# Nanobody substitutions against a Beggiatoa acetyltransferase

The target is an acetyltransferase (N-acetylglutamate synthase) from Beggiatoa.

Target sequence: MAFISVAEPDDLSRIQRLLIDCHLPFEDLTPAHLQRFWVVKQGLTCIASIGLEEWGDIGLLRSLAVRFPHRNNDLASELVDMAELYAKDQKLKALYLLTTTAVAFFSKRHYQLITRENFPEVLKQTAEFHSLCPATAVCMWKPL

Starting nanobody, numbered sequentially: EVQLVESGGGLVQAGGSLRLSCVASGITFGNGRVAWYRQPPGNERDWVATIWDGNTYYADSVKGRFTVSRDNAKNTLYLQMNSLEPEDTATYYCWDYYNEIWGQGTLVTVSS

The two are predicted to dock like this:
């Protein structure tokens, strides 16, 4: 059984290592971000994560990562569930994300495609928006 | 054709300095996320520094010694390396996150 917990400040370097290994943005992370990060740890290693950035009444999901030997969708699903529950508790109206590799996963969870043009302007200022993979990266969202 | 070409590597004594360049063609760096990585002999490629939308970030091992910068007029990424140590010996690579391309690398050897 995997135990999901809120990241602790001391987890910063472990989360960064996970994101580097998964080819995801990591340089902009601060200890303050970790208050809205959920992680799965195995010993001293972070094996999975998800983060949420709150921007007014909407949220940006980021840094959904699972190390290769543990990629069976259970961890990713549980992490998204935790972030969504938190977002609903905080009364956010919608969640947004950008992905190249997880379109089918998020579509199954009722996230919908949205064009880069229609992506909320406030979110276009984020490191996640500026760090998008090639032009084929997909923007998605879900009302809560 | 998109290409990144690193230069400026070489042999240097410990305590010395080098400046690496990475020239992009076929793309424009702009304010995008571009980085230096290095691969020590026999080891994995490790992150060194990133410049992203005017901000700079450094691995702990190089903070205070290395400076990353970008000249958009020349479409060039730089790495100024000061106070070099033998542990800095590696092939240094330029990486563009948006286009997902590596340069060919430039070898830096720091002798004691």
């Amino acid at each position: 059984m995997a135990f999901i917990s809120v990241a602790e400040p001391d987890d910063l370097s472990r989360i960064q290592r996970l994101l580097i290994d998964c080819h995801l943005p990591f340089e902009d992370l601060t200890p303050a971000h970790l208050q809205r990060f959920w992680v799965v740890k195995q010993g001293l290693t972070c094996i999975a994560s998800i983060g949420l950035e709150e921007w007014g009444d909407i949220g940006l999901l980021r840094s959904l990562a699972v190390r290769f030997p543990h990629r069976n969708n259970d961890l990713a699903s549980e992490l998204v569930d935790m972030a969504e529950l938190y977002a609903k508790d905080q009364k956010l109206k919608a969640l947004y994300l950008l992905t190249t590799t997880a379109v089918a996963f998020f579509s199954k969870r009722h996230y919908q495609l949205i064009t880069r043009e229609n992506f909320p302007e406030v979110l276009k200022q984020t490191a996640e928006f500026h760090s998008l993979c090639p032009a084929t990266a997909v923007c998605m969202w879900k009302p809560l | 054709e998109v290409q990144l070409v690193e230069s400026g590597g070489g042999l240097v004594q410990a305590g010395g300095s080098l400046r690496l360049s990475c020239v992009a063609s076929g793309i424009t760096f702009g304010n995008g996320r571009v980085a230096w990585y290095r691969q020590p002999p026999g080891n994995e490629r490790d992150w060194v520094a990133t410049i992203w939308d005017g901000n700079t970030y450094y691995a702990d091992s190089v903070k205070g010694r290395f400076t990353v910068s970008r000249d958009n007029a020349k479409n060039t990424l730089y790495l100024q390396m000061n106070s070099l140590e033998p542990e800095d010996t590696a092939t240094y690579y330029c990486w563009d996150y948006y286009n997902e391309i590596w340069g060919q690398g430039t070898l830096v050897t720091v002798s004691s």

All structures and binding outcomes here are computed by a model rather than measured.

## Arginine 33 to asparagine, tyrosine 97 to phenylalanine

Q: How do these CDR1 and CDR3 substitutions affect the starting nanobody?

A: Predicted binding is reduced, so the start remains the running best. Binder Arg33 originally lies against target Pro25 and forms a salt bridge with target Glu27, to which binder Tyr97 hydrogen-bonds. The variant cannot be placed reliably, perhaps because it lacks both the positive charge and the hydroxyl.

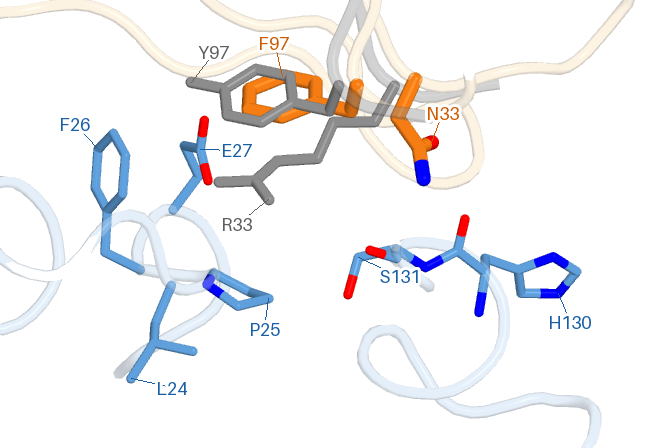
Arginine 33 to asparagine and tyrosine 97 to phenylalanine on the earlier pose, with old side chains gray, new ones orange and target residues, including Pro25 and Glu27, blue. In every panel, a dashed line is a polar contact in that particular model; only those that persist from model to model count as bonds in the text.

## Tyrosine 97 to arginine, glutamate 100 to arginine

Q: What happens when CDR3 gains these arginines?

A: The variant is a poorer predicted binder and is dropped. In the running best, Tyr97 hydrogen-bonds to target Glu27 and Glu100 rests on target Pro134. Long, positive side chains may suit these sites badly, though their placement is uncertain.

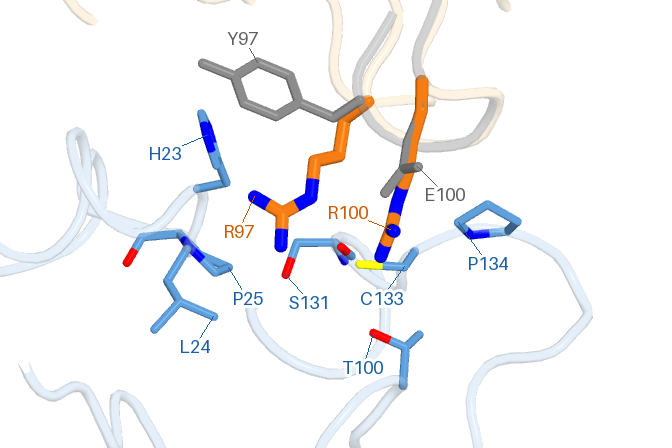
Tyrosine 97 to arginine and glutamate 100 to arginine, overlaid on the earlier pose near target Pro25 and Pro134.

## Arginine 33 to lysine, tyrosine 57 to alanine

Q: What follows from lysine in CDR1 and alanine in CDR2?

A: By the model, this variant is less likely to bind, and it is set aside. Binder Arg33 and Tyr57 both contact target Glu27 beforehand, and no dependable pose emerges afterward. Retaining a positive charge is not enough here, but either the lost guanidinium group or the lost ring could be responsible.

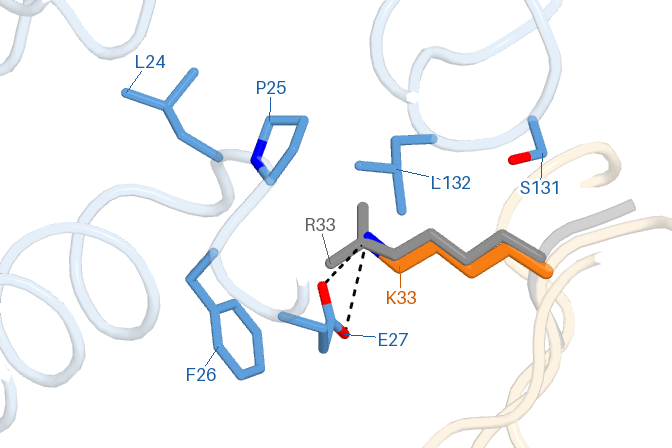
Arginine 33 to lysine, with target Pro25, Glu27 and Leu132.

## Tyrosine 97 to arginine

Q: How does this CDR3 substitution fare alone?

A: It is predicted to destabilize the complex and is not kept. The hydroxyl that bonds to target Glu27 disappears, and the binding geometry becomes uncertain. Arginine can pair with glutamate in principle, but its length or charge may not fit this spot.

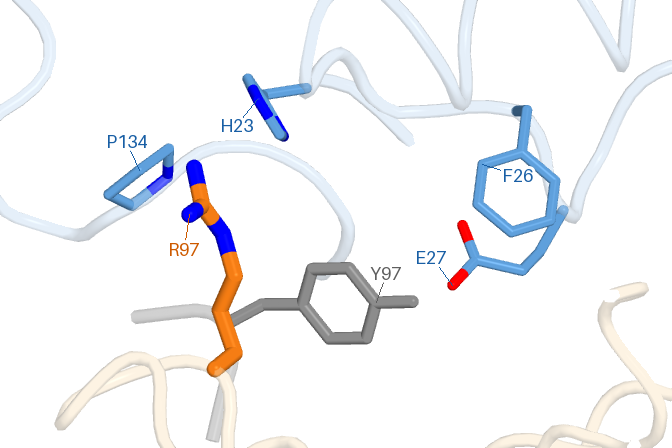
Tyrosine 97 to arginine, with target Phe26, Glu27 and Pro134.

## Arginine 33 to isoleucine, glutamate 100 to aspartate

Q: What about a hydrophobic residue in CDR1 with a shorter acid in CDR3?

A: Predicted binding is reduced, and the running best stands. Isoleucine cannot reproduce the salt bridge to target Glu27, and aspartate has less reach toward target Pro134. Either might matter, and the model offers no trustworthy arrangement to inspect.

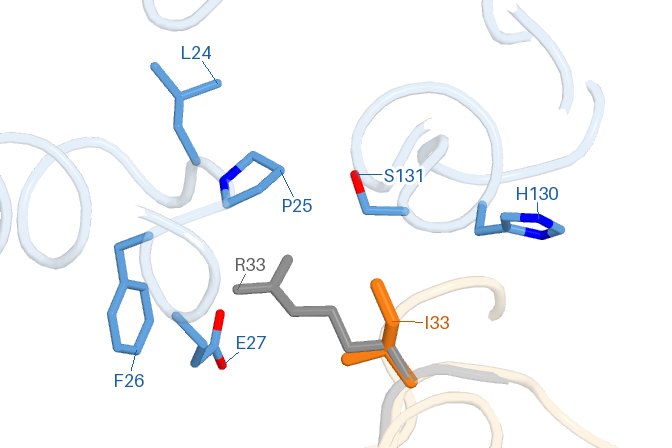
Arginine 33 to isoleucine, superimposed on the earlier pose beside target Pro25 and Glu27.

## Arginine 33 to glycine, threonine 50 to serine

Q: How does the model respond to these smaller CDR1 and CDR2 residues?

A: It finds the variant less likely to bind, so the start is retained. Binder Arg33 and Thr50 both make polar contacts with target Glu27. Serine keeps a hydroxyl whereas glycine has no side chain, making the lost arginine the likelier cause, although the pose is unresolved.

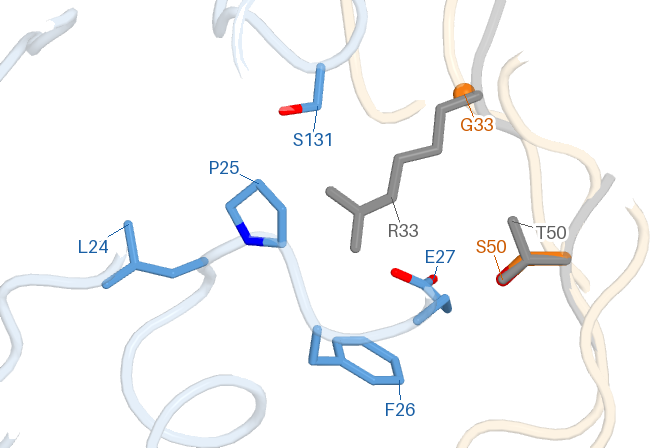
Arginine 33 to glycine and threonine 50 to serine on the earlier pose, near target Phe26 and Glu27.

## Asparagine 31 to arginine, tyrosine 97 to serine

Q: What comes of lengthening a CDR1 side chain while shrinking one in CDR3?

A: Predicted binding is improved, and this becomes the running best. Binder Asn31 has no consistent partner, whereas Arg31 reaches target Ser131. Binder Ser97 gives up tyrosine's hydrogen bond to target Glu27 and only grazes target Leu132 and Pro134.

The nanobody shifts, bringing its Arg33 against target Glu27 and its Trp52 against target Asp28, while its Asp46 approaches the similarly charged target Asp21. Removing the ring may make room for this movement, but the pair does not separate the substitutions' contributions.

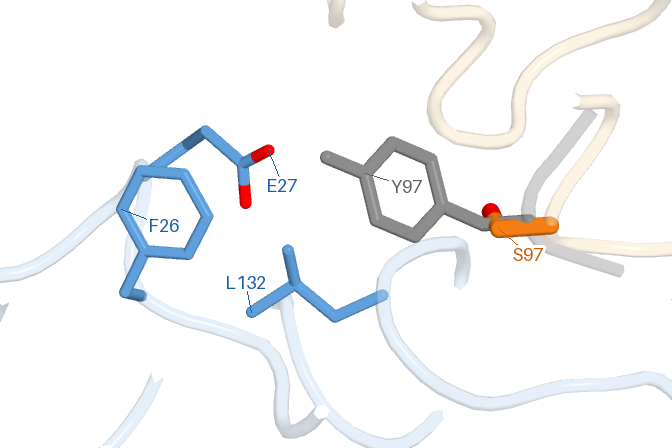
Tyrosine 97 to serine, with target Phe26, Glu27 and Leu132.

## Threonine 50 to serine, tyrosine 57 to leucine

Q: What do these CDR2 substitutions do together?

A: They yield a better predicted binder, and both carry forward. Binder Ser50 preserves threonine's hydrogen bond and packing with target Glu27. Binder Leu57 still touches that glutamate and adds target Phe26, a plausible hydrophobic match.

Elsewhere, binder Arg31 now lies against and hydrogen-bonds to target His130. Binder Arg33 gains a backbone-to-backbone hydrogen bond with target Ser131, while losing its contact with target Pro25 and its bond to the target's Leu132 backbone. Binder Trp52 leaves target Asp28. The benefit may therefore be spread across the interface.

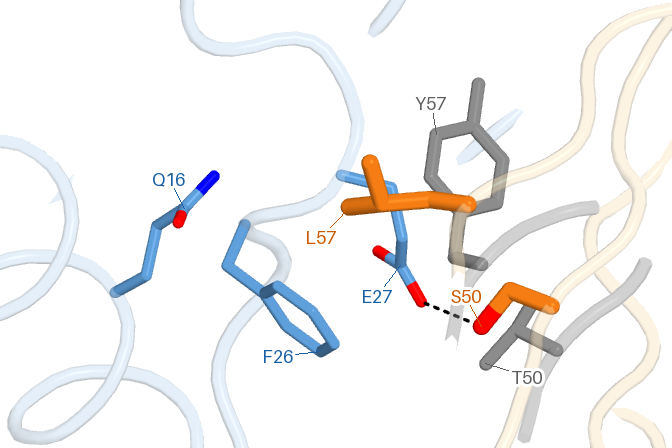
Threonine 50 to serine and tyrosine 57 to leucine, with target Gln16, Phe26 and Glu27.

## Serine 97 to tyrosine

Q: What if CDR3 regains its original tyrosine?

A: Predicted binding is greatly reduced, so Ser97 stays. Serine merely brushes the target, while tyrosine presses against target Pro25, Leu132, Cys133 and Pro134 without recovering its bond to Glu27. The added contacts do not themselves explain the loss, but the ring may crowd this interface.

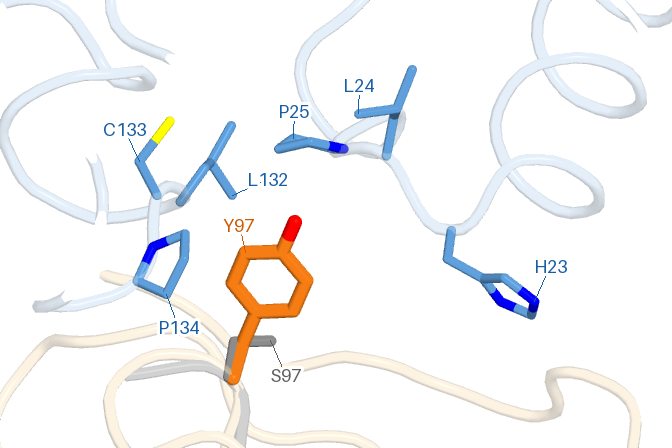
Serine 97 to tyrosine, with target Pro25, Leu132, Cys133 and Pro134.

## Arginine 31 to leucine, tyrosine 98 to glycine

Q: How does the nanobody fare with leucine in CDR1 and glycine in CDR3?

A: It is a far poorer predicted binder, and neither substitution is kept. In the running best, Arg31 hydrogen-bonds to target His130, while Tyr98 covers target Pro134 and Ala135 and pairs backbones with the latter. Leucine lacks a polar side chain, and glycine removes the ring and may loosen the loop. Either could explain why the model cannot settle on a pose.

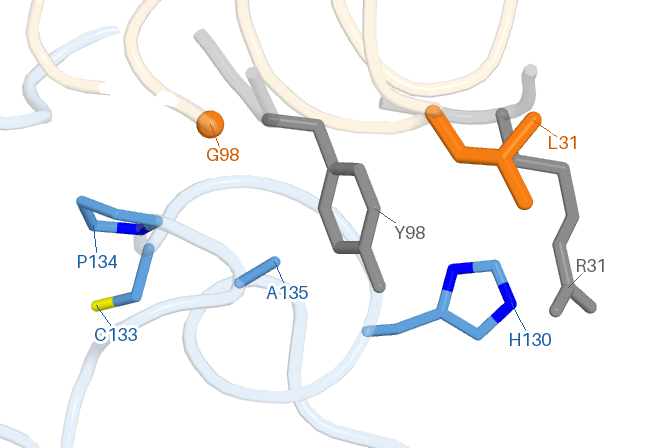
Arginine 31 to leucine and tyrosine 98 to glycine, with target His130, Pro134 and Ala135.

## Tryptophan 52 to arginine, serine 97 to phenylalanine

Q: What results when CDR2 loses an aromatic residue and CDR3 gains one?

A: The pair is predicted to destabilize the complex severely and is discarded. Binder Trp52 spans target Glu27, Ser131 and Leu132, a broad contact that arginine may not reproduce. Phenylalanine also restores bulk where serine lightly meets target Leu132 and Pro134. With no reliable structure, both explanations remain tentative.

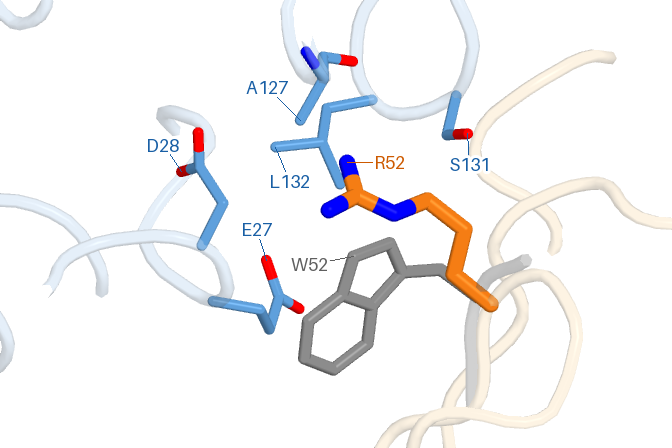
Tryptophan 52 to arginine, overlaid on the earlier pose near target Glu27, Ser131 and Leu132.

## Arginine 33 to tyrosine, leucine 57 to tyrosine

Q: What is the effect of tyrosines at these CDR1 and CDR2 positions?

A: The variant is much less likely to bind, by the model, and is dropped. Binder Arg33 links target Glu27 with Ser131 and Leu132, and binder Leu57 meets target Phe26 and Glu27. The new contacts are uncertain, but tyrosine cannot supply the salt bridge, and either ring may fit poorly.

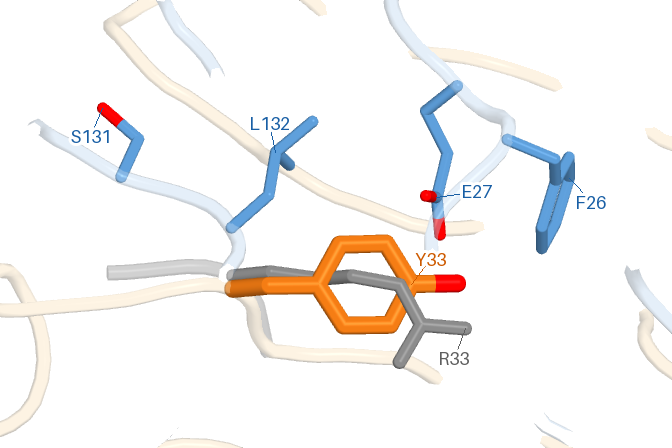
Arginine 33 to tyrosine on the earlier pose, beside target Glu27, Ser131 and Leu132.

## Glycine 32 to aspartate

Q: What does an acidic side chain do at this CDR1 position?

A: Predicted binding is sharply reduced, leaving the running best unchanged. Binder Gly32 just skims target Ser131, and the variant has no convincing placement. A carboxylate might be costly to shield from water here, or might disturb the binder's flanking arginines.

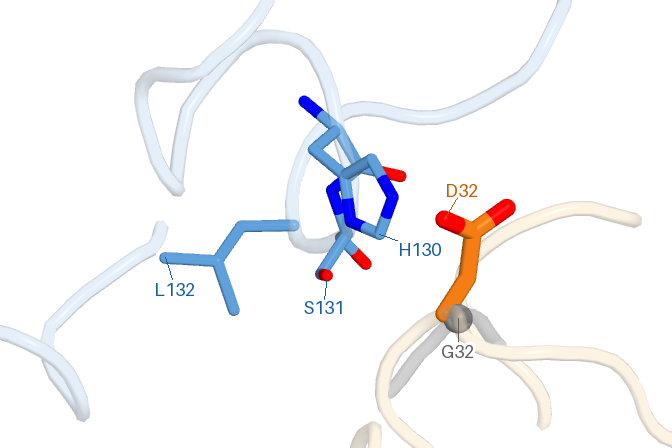
Glycine 32 to aspartate, superimposed on the earlier pose near target His130, Ser131 and Leu132.

## Glycine 32 to threonine

Q: What does threonine do at the same position?

A: It is predicted to stabilize the complex and joins the running best. Binder Thr32 makes only faint contact with target His130 and Ser131. However, binder Arg31 gains a backbone hydrogen bond to target Ser131, and binder Asp53 settles against target His130. The neutral, branched residue may steady the loop, which suggests that aspartate's difficulty is charge or shape rather than size alone.

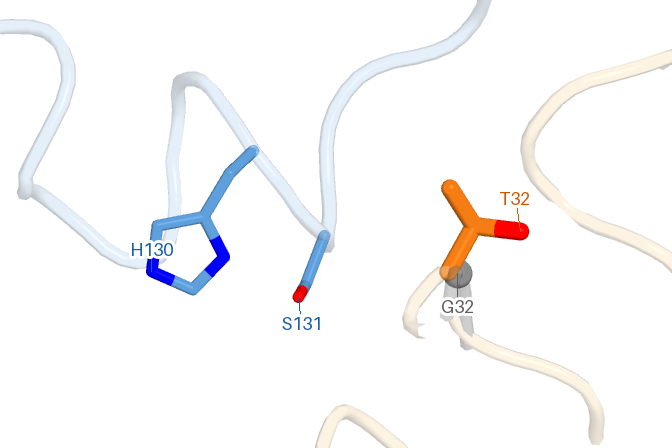
Glycine 32 to threonine, with target His130 and Ser131.

## Tryptophan 95 to threonine

Q: What happens when this large CDR3 residue shrinks?

A: The variant is a poorer predicted binder, so Trp95 stays. Neither residue touches the target consistently, yet binder Tyr98 moves from target Pro134 and Ala135 to target His23, Leu24 and Pro25, losing its backbone hydrogen bond. Trp95 may support the loop's shape from within the nanobody.

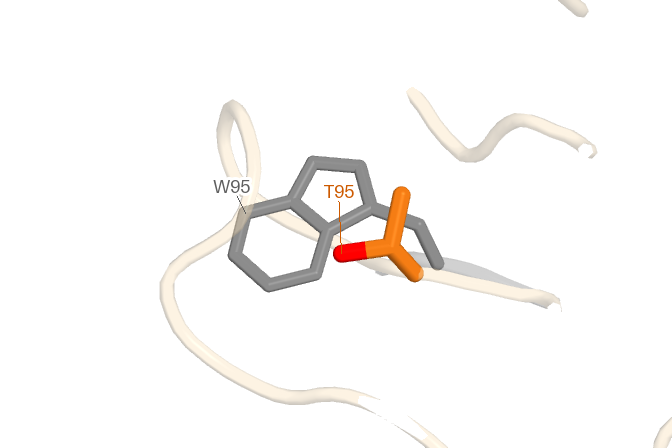
Tryptophan 95 to threonine, with no target residue near enough to draw.

## What the predictions favor

The best design overall is a far better predicted binder than the start. It carries asparagine 31 to arginine, glycine 32 to threonine, threonine 50 to serine, tyrosine 57 to leucine and tyrosine 97 to serine.

Final sequence: EVQLVESGGGLVQAGGSLRLSCVASGITFGRTRVAWYRQPPGNERDWVASIWDGNTLYADSVKGRFTVSRDNAKNTLYLQMNSLEPEDTATYYCWDSYNEIWGQGTLVTVSS

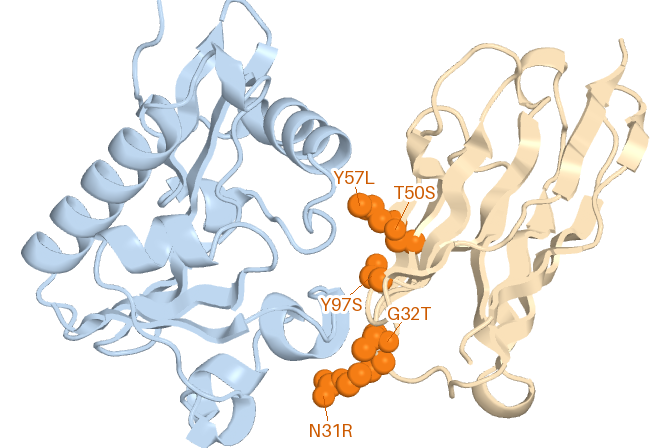
The final complex, with the target pale blue, the binder pale orange and side chains that differ from the start as orange spheres.

The confidently modelled interface centers on target Glu27 and the target stretch from His130 to Thr136. Around Glu27, the predictions favor a binder with Arg33 for a salt bridge, a small hydroxyl at Ser50, a broad ring at Trp52 and hydrophobic Leu57. Nearby, framework Trp47 meets target Ile20 and Phe26, and framework Asp46 pairs with target Arg17, though neither is varied.

Along the other stretch, they favor binder Arg31 hydrogen-bonding to target His130, with neutral Thr32 next in the loop. The binder's aromatic Tyr98 lies over target Pro134 and Ala135, apparently supported by its Trp95, while its Glu100 hydrogen-bonds to target Thr136.

In the binder, the predictions disfavor bulk at position 97, aspartate at 32 and threonine at 95. They also argue against replacing Arg31, Arg33, Trp52, Tyr98 or Glu100, although that evidence comes only from paired substitutions.